User: Here are a HEAT repeat protein from Streptomyces and an 86-residue minibinder. How does the starting design sit on it?

Target: MPHDPSKTWLDALALLERDEAHLRLGAIAVMKRLTADNKDLVAPSAEVLQRALHQWEKDEPDLHQDVQTAAKELVATLTGQDPQQPGGPGRSS

Starting design: MSRRERRRAQRRRALRRAAEIAQMPEELLAIAINVMKRLARGEPLDELERIARREIRRVMGDGPEAAEAIEVVSDFLEVVEEARQQ

Model: All structures and binding effects here are computed, and none are measured. The binder's helix 1 lies along target H22, L25 and A29, with its R11 forming a salt bridge to target D66. On helix 2, binder L29, I33 and M36 cover a largely nonpolar patch around target L15 and V30, while binder K37 pairs with target D11. On helix 4, binder V80 meets target L23, and binder R84 pairs with target E20.

User: Each round builds on the best design so far. Does R84H compromise recognition of the target?

Model: Yes, predicted recognition is compromised. The arginine on helix 4 forms a salt bridge with target E20, despite lying near the positive target R18. Histidine, shorter and mostly uncharged, hardly reaches E20, which probably explains the loss. R84 stays.

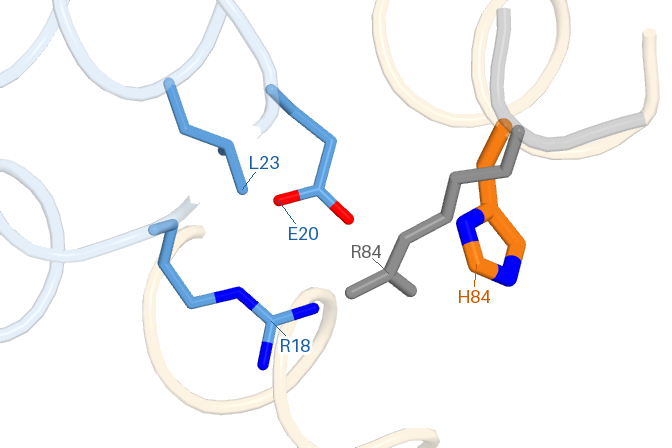
R84H near target R18, E20 and L23, with the old side chain gray, the new one orange and target residues blue. Here and below, any dashes link polar atoms that lie close in one sampled model; some don't hold up in repeat predictions, and the text doesn't count them.

User: What's the verdict on A14T, P25Y and I33K together?

Model: Very unfavourable, with much weaker predicted binding and no reliable pose. Beforehand, binder A14 touches target H22, P25 in the loop grazes target R33, and I33 rests against target T8, D11, A12, L15 and V30. Burying lysine's charge there could be costly, but no single substitution can be blamed. All three are dropped.

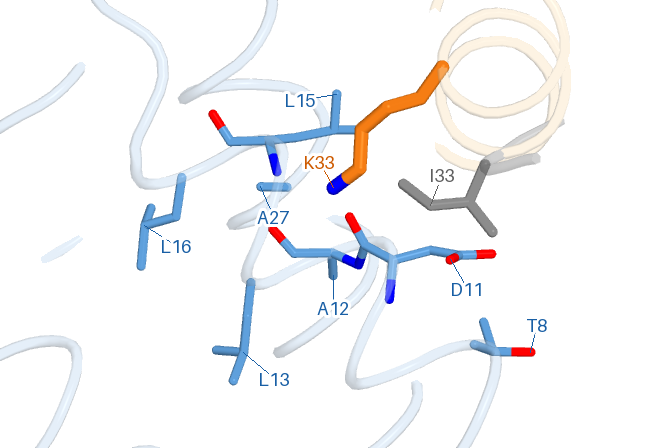
I33K laid onto the earlier pose, near target T8, D11, A12 and L15.

User: Is R4L with V80Y neutral as far as binding goes?

Model: No, it's predicted to be highly detrimental, and the binder's placement becomes uncertain. Binder R4 has no steady target contact, whereas V80 sits against target L23. Tyrosine may be too bulky there, though it isn't tested alone. Neither is kept.

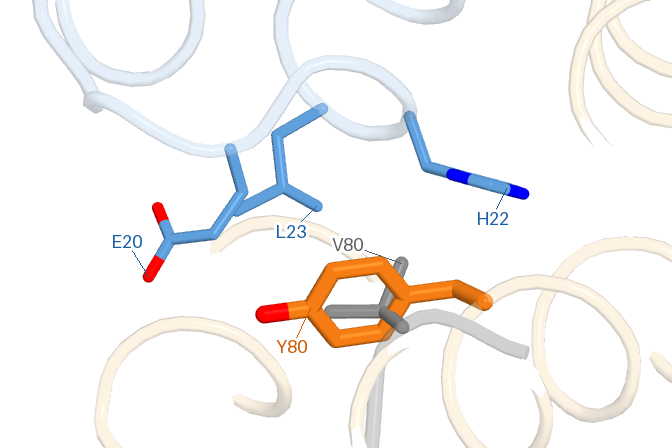
V80Y near target E20, H22 and L23.

User: Does V79S with V80T compromise recognition?

Model: No, predicted recognition improves. On helix 4, V79 only brushes target H22, but serine hydrogen-bonds to it. Threonine at 80 keeps valine's contact with target L23 and adds H22, which binder F76 now touches too. Small polar side chains plausibly suit this histidine, though the credit can't be divided. Both enter the best design so far.

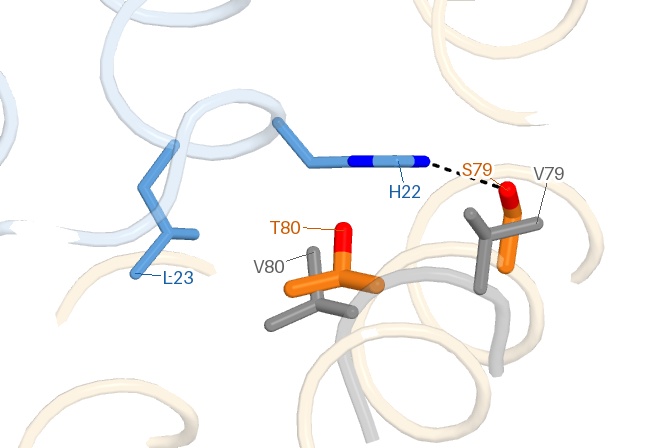
V79S and V80T beside target H22 and L23.

User: What's the verdict on F76L with R84M?

Model: Unfavourable, with weaker predicted binding. Leucine at 76 still contacts target H22, but uncharged methionine cannot keep arginine's salt bridge to target E20. Binder R11 also loses its bridge to target D66. The missing charge pairs may matter, as may the missing ring, and both substitutions are discarded.

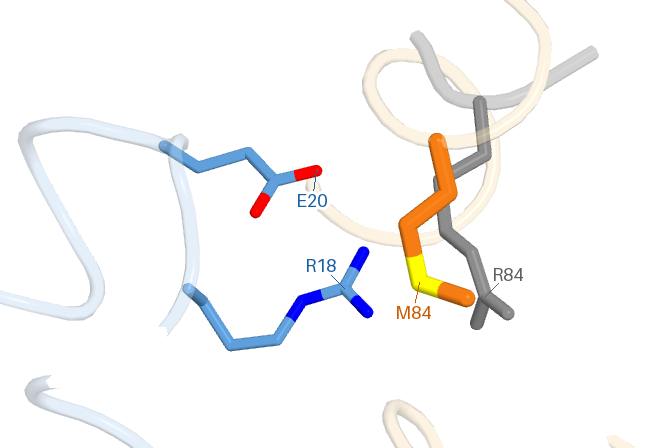
R84M near target R18 and E20, with the old binder laid onto the new pose.

User: Is E26L a neutral change?

Model: No, it's strongly detrimental in the prediction. Glutamate on helix 2 lies against target H3, close to the like-charged target D37. Leucine removes that repulsion but loses H3 and only skims target R33 and L34, while binder R84 parts from target E20. This spot seems to prefer a polar side chain, so E26 remains.

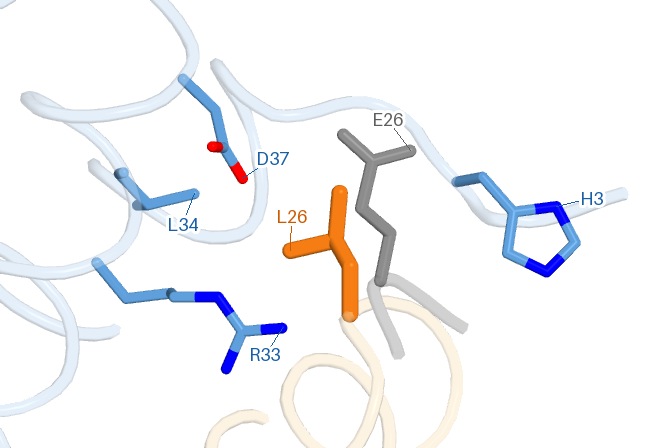
E26L among target H3, R33, L34 and D37.

User: Does I33V compromise recognition?

Model: No, predicted recognition improves greatly. Valine, one carbon smaller, keeps isoleucine's contacts with target T8, D11 and V30 and gives up those with target A12 and L15. Fewer contacts don't explain a gain by themselves, but isoleucine may crowd this patch. V33 is carried forward.

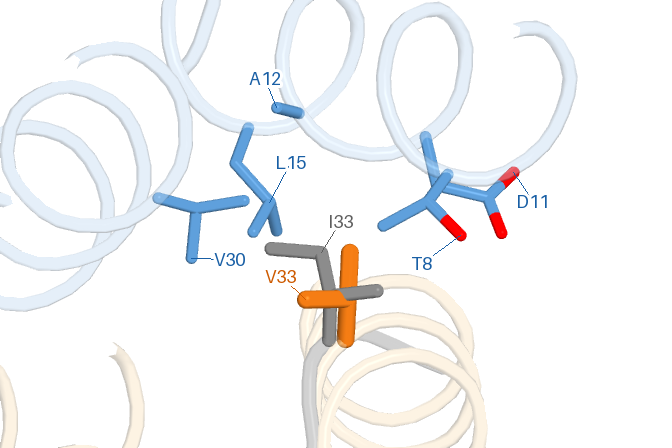
I33V facing target T8, D11, A12, L15 and V30.

User: What's the verdict on V33A?

Model: Neutral. Predicted binding is about the same. Alanine retains only target V30, while binder L29 gains target L34 and binder F76 gains target G26. Those additions may offset the loss, and the position apparently needs little bulk. The best design so far keeps valine.

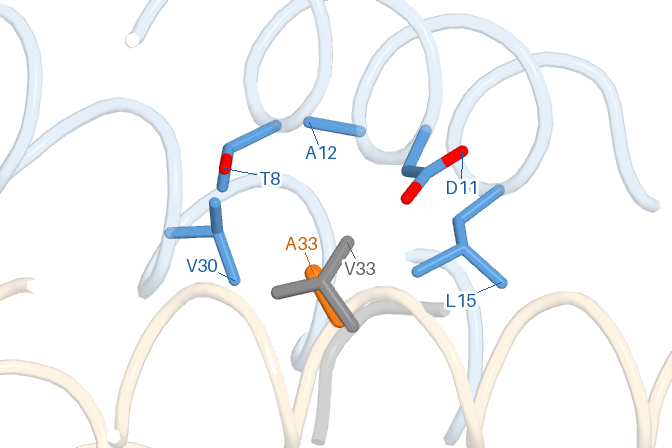
V33A facing target T8, D11, A12, L15 and V30.

User: Is F76L on its own neutral?

Model: No, it's predicted to be very detrimental. Phenylalanine rests on target H22, which leucine now scarcely touches, and binder A22 slips off target A29. Leucine holds that histidine contact in the earlier paired substitution yet fares worse there too, so the flat aromatic ring itself may matter. F76 stays.

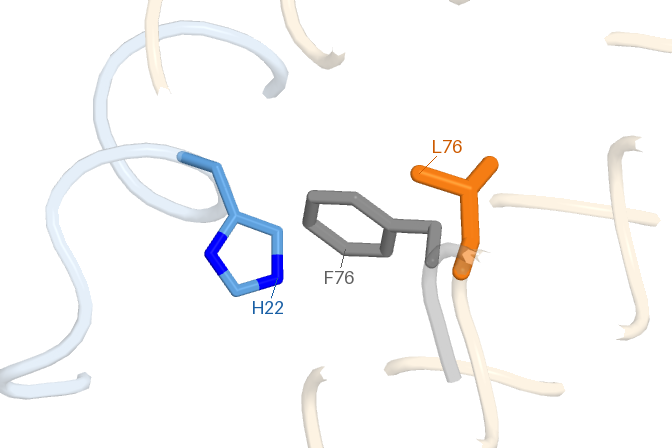
F76L beside target H22, with the old binder laid onto the new pose.

User: Do L15I, M24L and A40I together compromise recognition?

Model: Yes, severely, according to the prediction. Binder residue 15 keeps target L25 and adds D66. Residue 24 keeps its backbone hydrogen bond to target R33. Isoleucine at 40 adds target A14 but loses alanine's backbone hydrogen bond to target R18, and the salt bridge to target E20 goes too. The added packing may not repay those polar losses. None is retained.

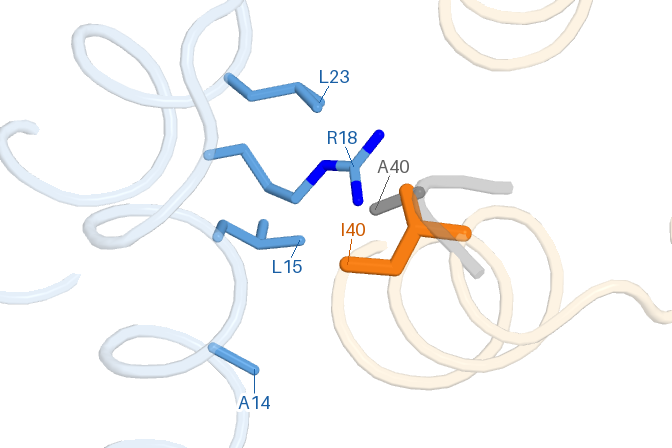
A40I near target A14, L15, R18 and L23.

User: What's the verdict on A14L with L29W?

Model: Very unfavourable, with far weaker predicted binding and no dependable pose. Binder A14 normally sits against target H22, and binder L29 against target V30 and R33. Both replacements are larger, so either could push the surfaces apart. The pair is set aside.

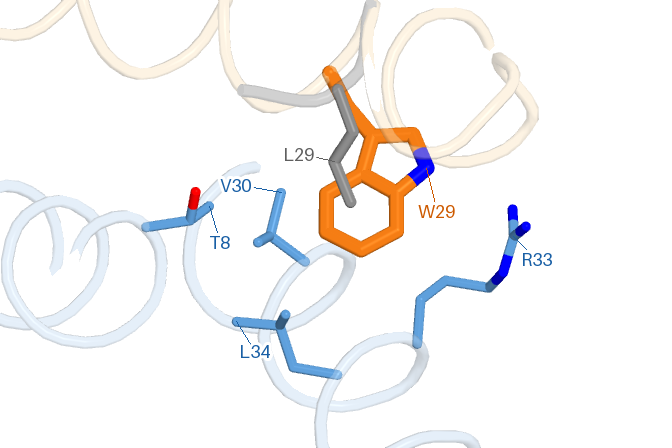
L29W near target T8, V30, R33 and L34.

User: Is V33L neutral for binding?

Model: No, the predicted effect is heavily detrimental. Leucine keeps valine's contacts with target T8 and V30 but loses D11. Alanine loses D11 harmlessly, so size is the likelier cause: valine and alanine both outperform the larger leucine and isoleucine. V33 stays.

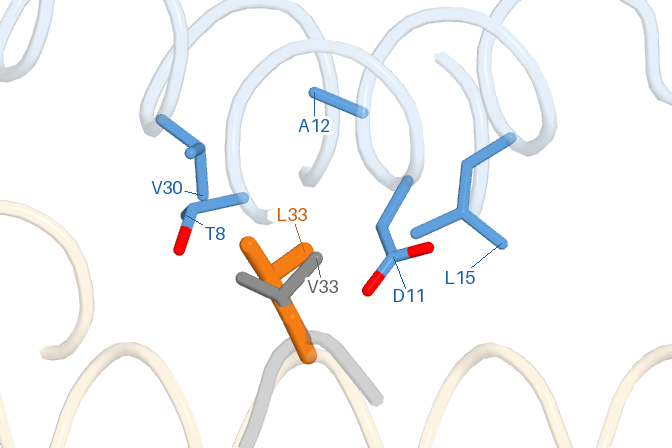
V33L facing target T8, D11, A12, L15 and V30.

User: Does F76Y compromise recognition?

Model: Yes, predicted recognition suffers. Tyrosine preserves the packing on target H22 and adds a hydrogen bond to its backbone, but binder R84 loses target E20. Accommodating the hydroxyl may shift helix 4, so the new bond could cost more than it brings. Phenylalanine remains.

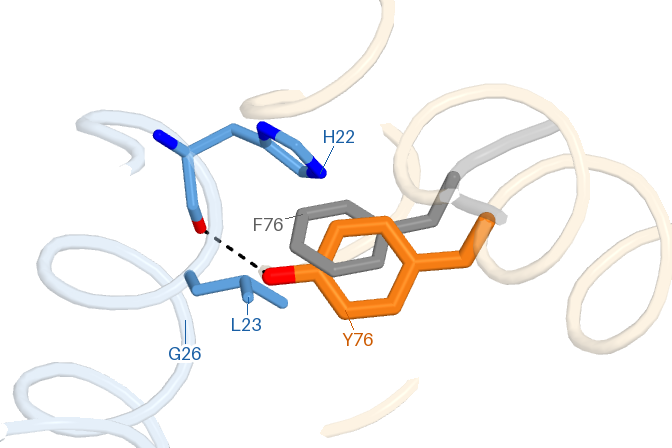
F76Y near target H22, L23 and G26.

User: What's the verdict on A22F with M24F?

Model: Very unfavourable, with much weaker binding expected. Both binder positions keep their backbone hydrogen bonds to target R33, and F22 adds target V30 to alanine's contact with A29. However, binder A14, L29 and T80 lose target H22, V30 and L23, respectively. The rings at the end of helix 1 and in the loop may unsettle the fit, and neither is kept.

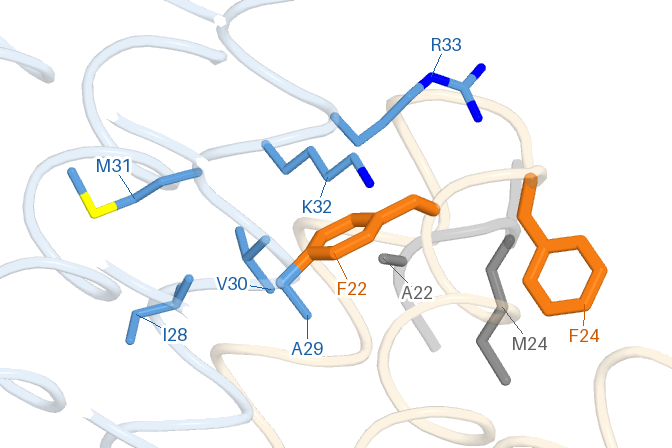
A22F and M24F near target A29, V30, K32 and R33.

User: Is the combination of A22S, A30P and S79V neutral?

Model: No, it's predicted to be beneficial. Serine at 22 keeps target A29 and adds K32, but loses the backbone hydrogen bond to target R33. Proline at 30 settles against target H3, where alanine only grazes T8. Valine returns at 79, giving up the hydrogen bond to target H22.

Binder L15, A18 and I21 gain target D66, L25 and A29, respectively, so closer seating of helix 1 may outweigh the losses, which include the E20 salt bridge. No substitution can take sole credit, and all three join the best design so far.

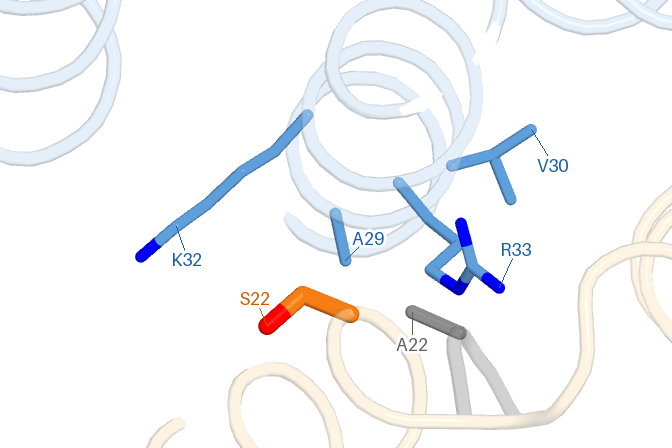
A22S near target A29, V30, K32 and R33.

User: Does K37R with E47R compromise recognition?

Model: No, predicted recognition is essentially unaffected. Arginine at 37 preserves lysine's salt bridge to target D11 and adds contact with target L15. Position 47, on helix 3, has no lasting target contact either way. Either positive side chain seems to serve at 37, and the pair isn't adopted.

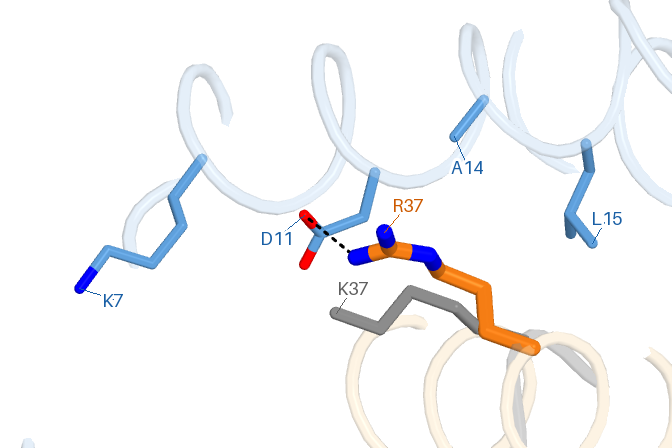
K37R near target K7, D11, A14 and L15.

User: What's the verdict on A18V?

Model: Very unfavourable, with far weaker predicted binding. Valine touches target L25 just as alanine does, but binder A14, F76 and T80 lose target H22, G26 and L23, respectively. Its branched side chain probably props helix 1 away from the target, disturbing helix 4 too. A18 stays.

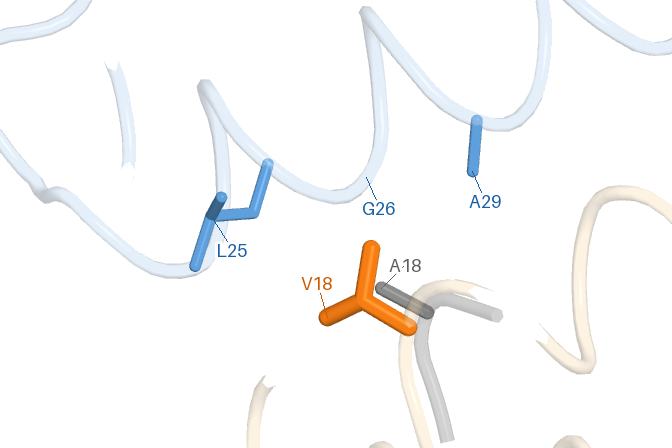
A18V facing target L25, G26 and A29.

User: Which design is best overall, and what does this target want?

Model: The best carries A22S, A30P, I33V and V80T. It has a confidently modelled interface and is predicted to bind far better than the start.

Its sequence: MSRRERRRAQRRRALRRAAEISQMPEELLPIAVNVMKRLARGEPLDELERIARREIRRVMGDGPEAAEAIEVVSDFLEVTEEARQQ

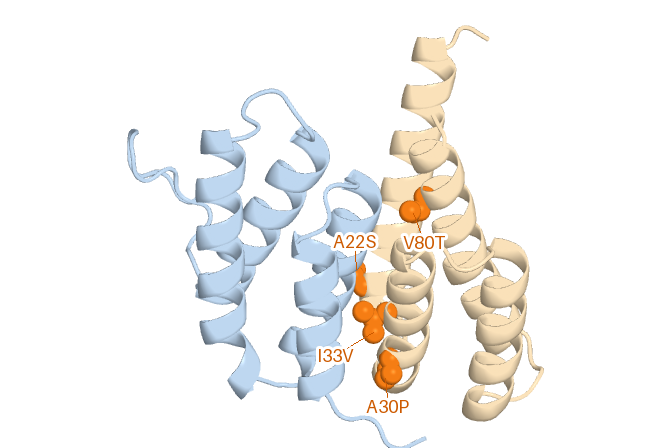
The whole final complex, with the target pale blue, the binder pale orange and side chains that differ from the start as orange spheres.

The predictions favor a close fit built on small side chains. The clearest cases are valine or alanine at binder 33, facing the patch around target L15 and V30, and alanine at binder 18, against target L25. Binder L29 and M36 supply the surrounding nonpolar packing. Target H22 is best served by phenylalanine at binder 76, with T80 alongside. S22 and P30 also fit, though they and T80 are supported only in combinations.

Around that core, the predictions favor glutamate at binder 26, which hydrogen-bonds to target H3 and N38 in the best design. Binder R11 and a positive residue at 37 pair with target D66 and D11. Arginine is preferred at binder 84, near target E20, although its salt bridge proves dispensable.

They argue against extra bulk at binder 18 or 33, leucine at 26, and leucine or tyrosine at 76. Large side chains at 14, 22, 24, 29, 40 and 80 are also suspect, though each appears only alongside other substitutions.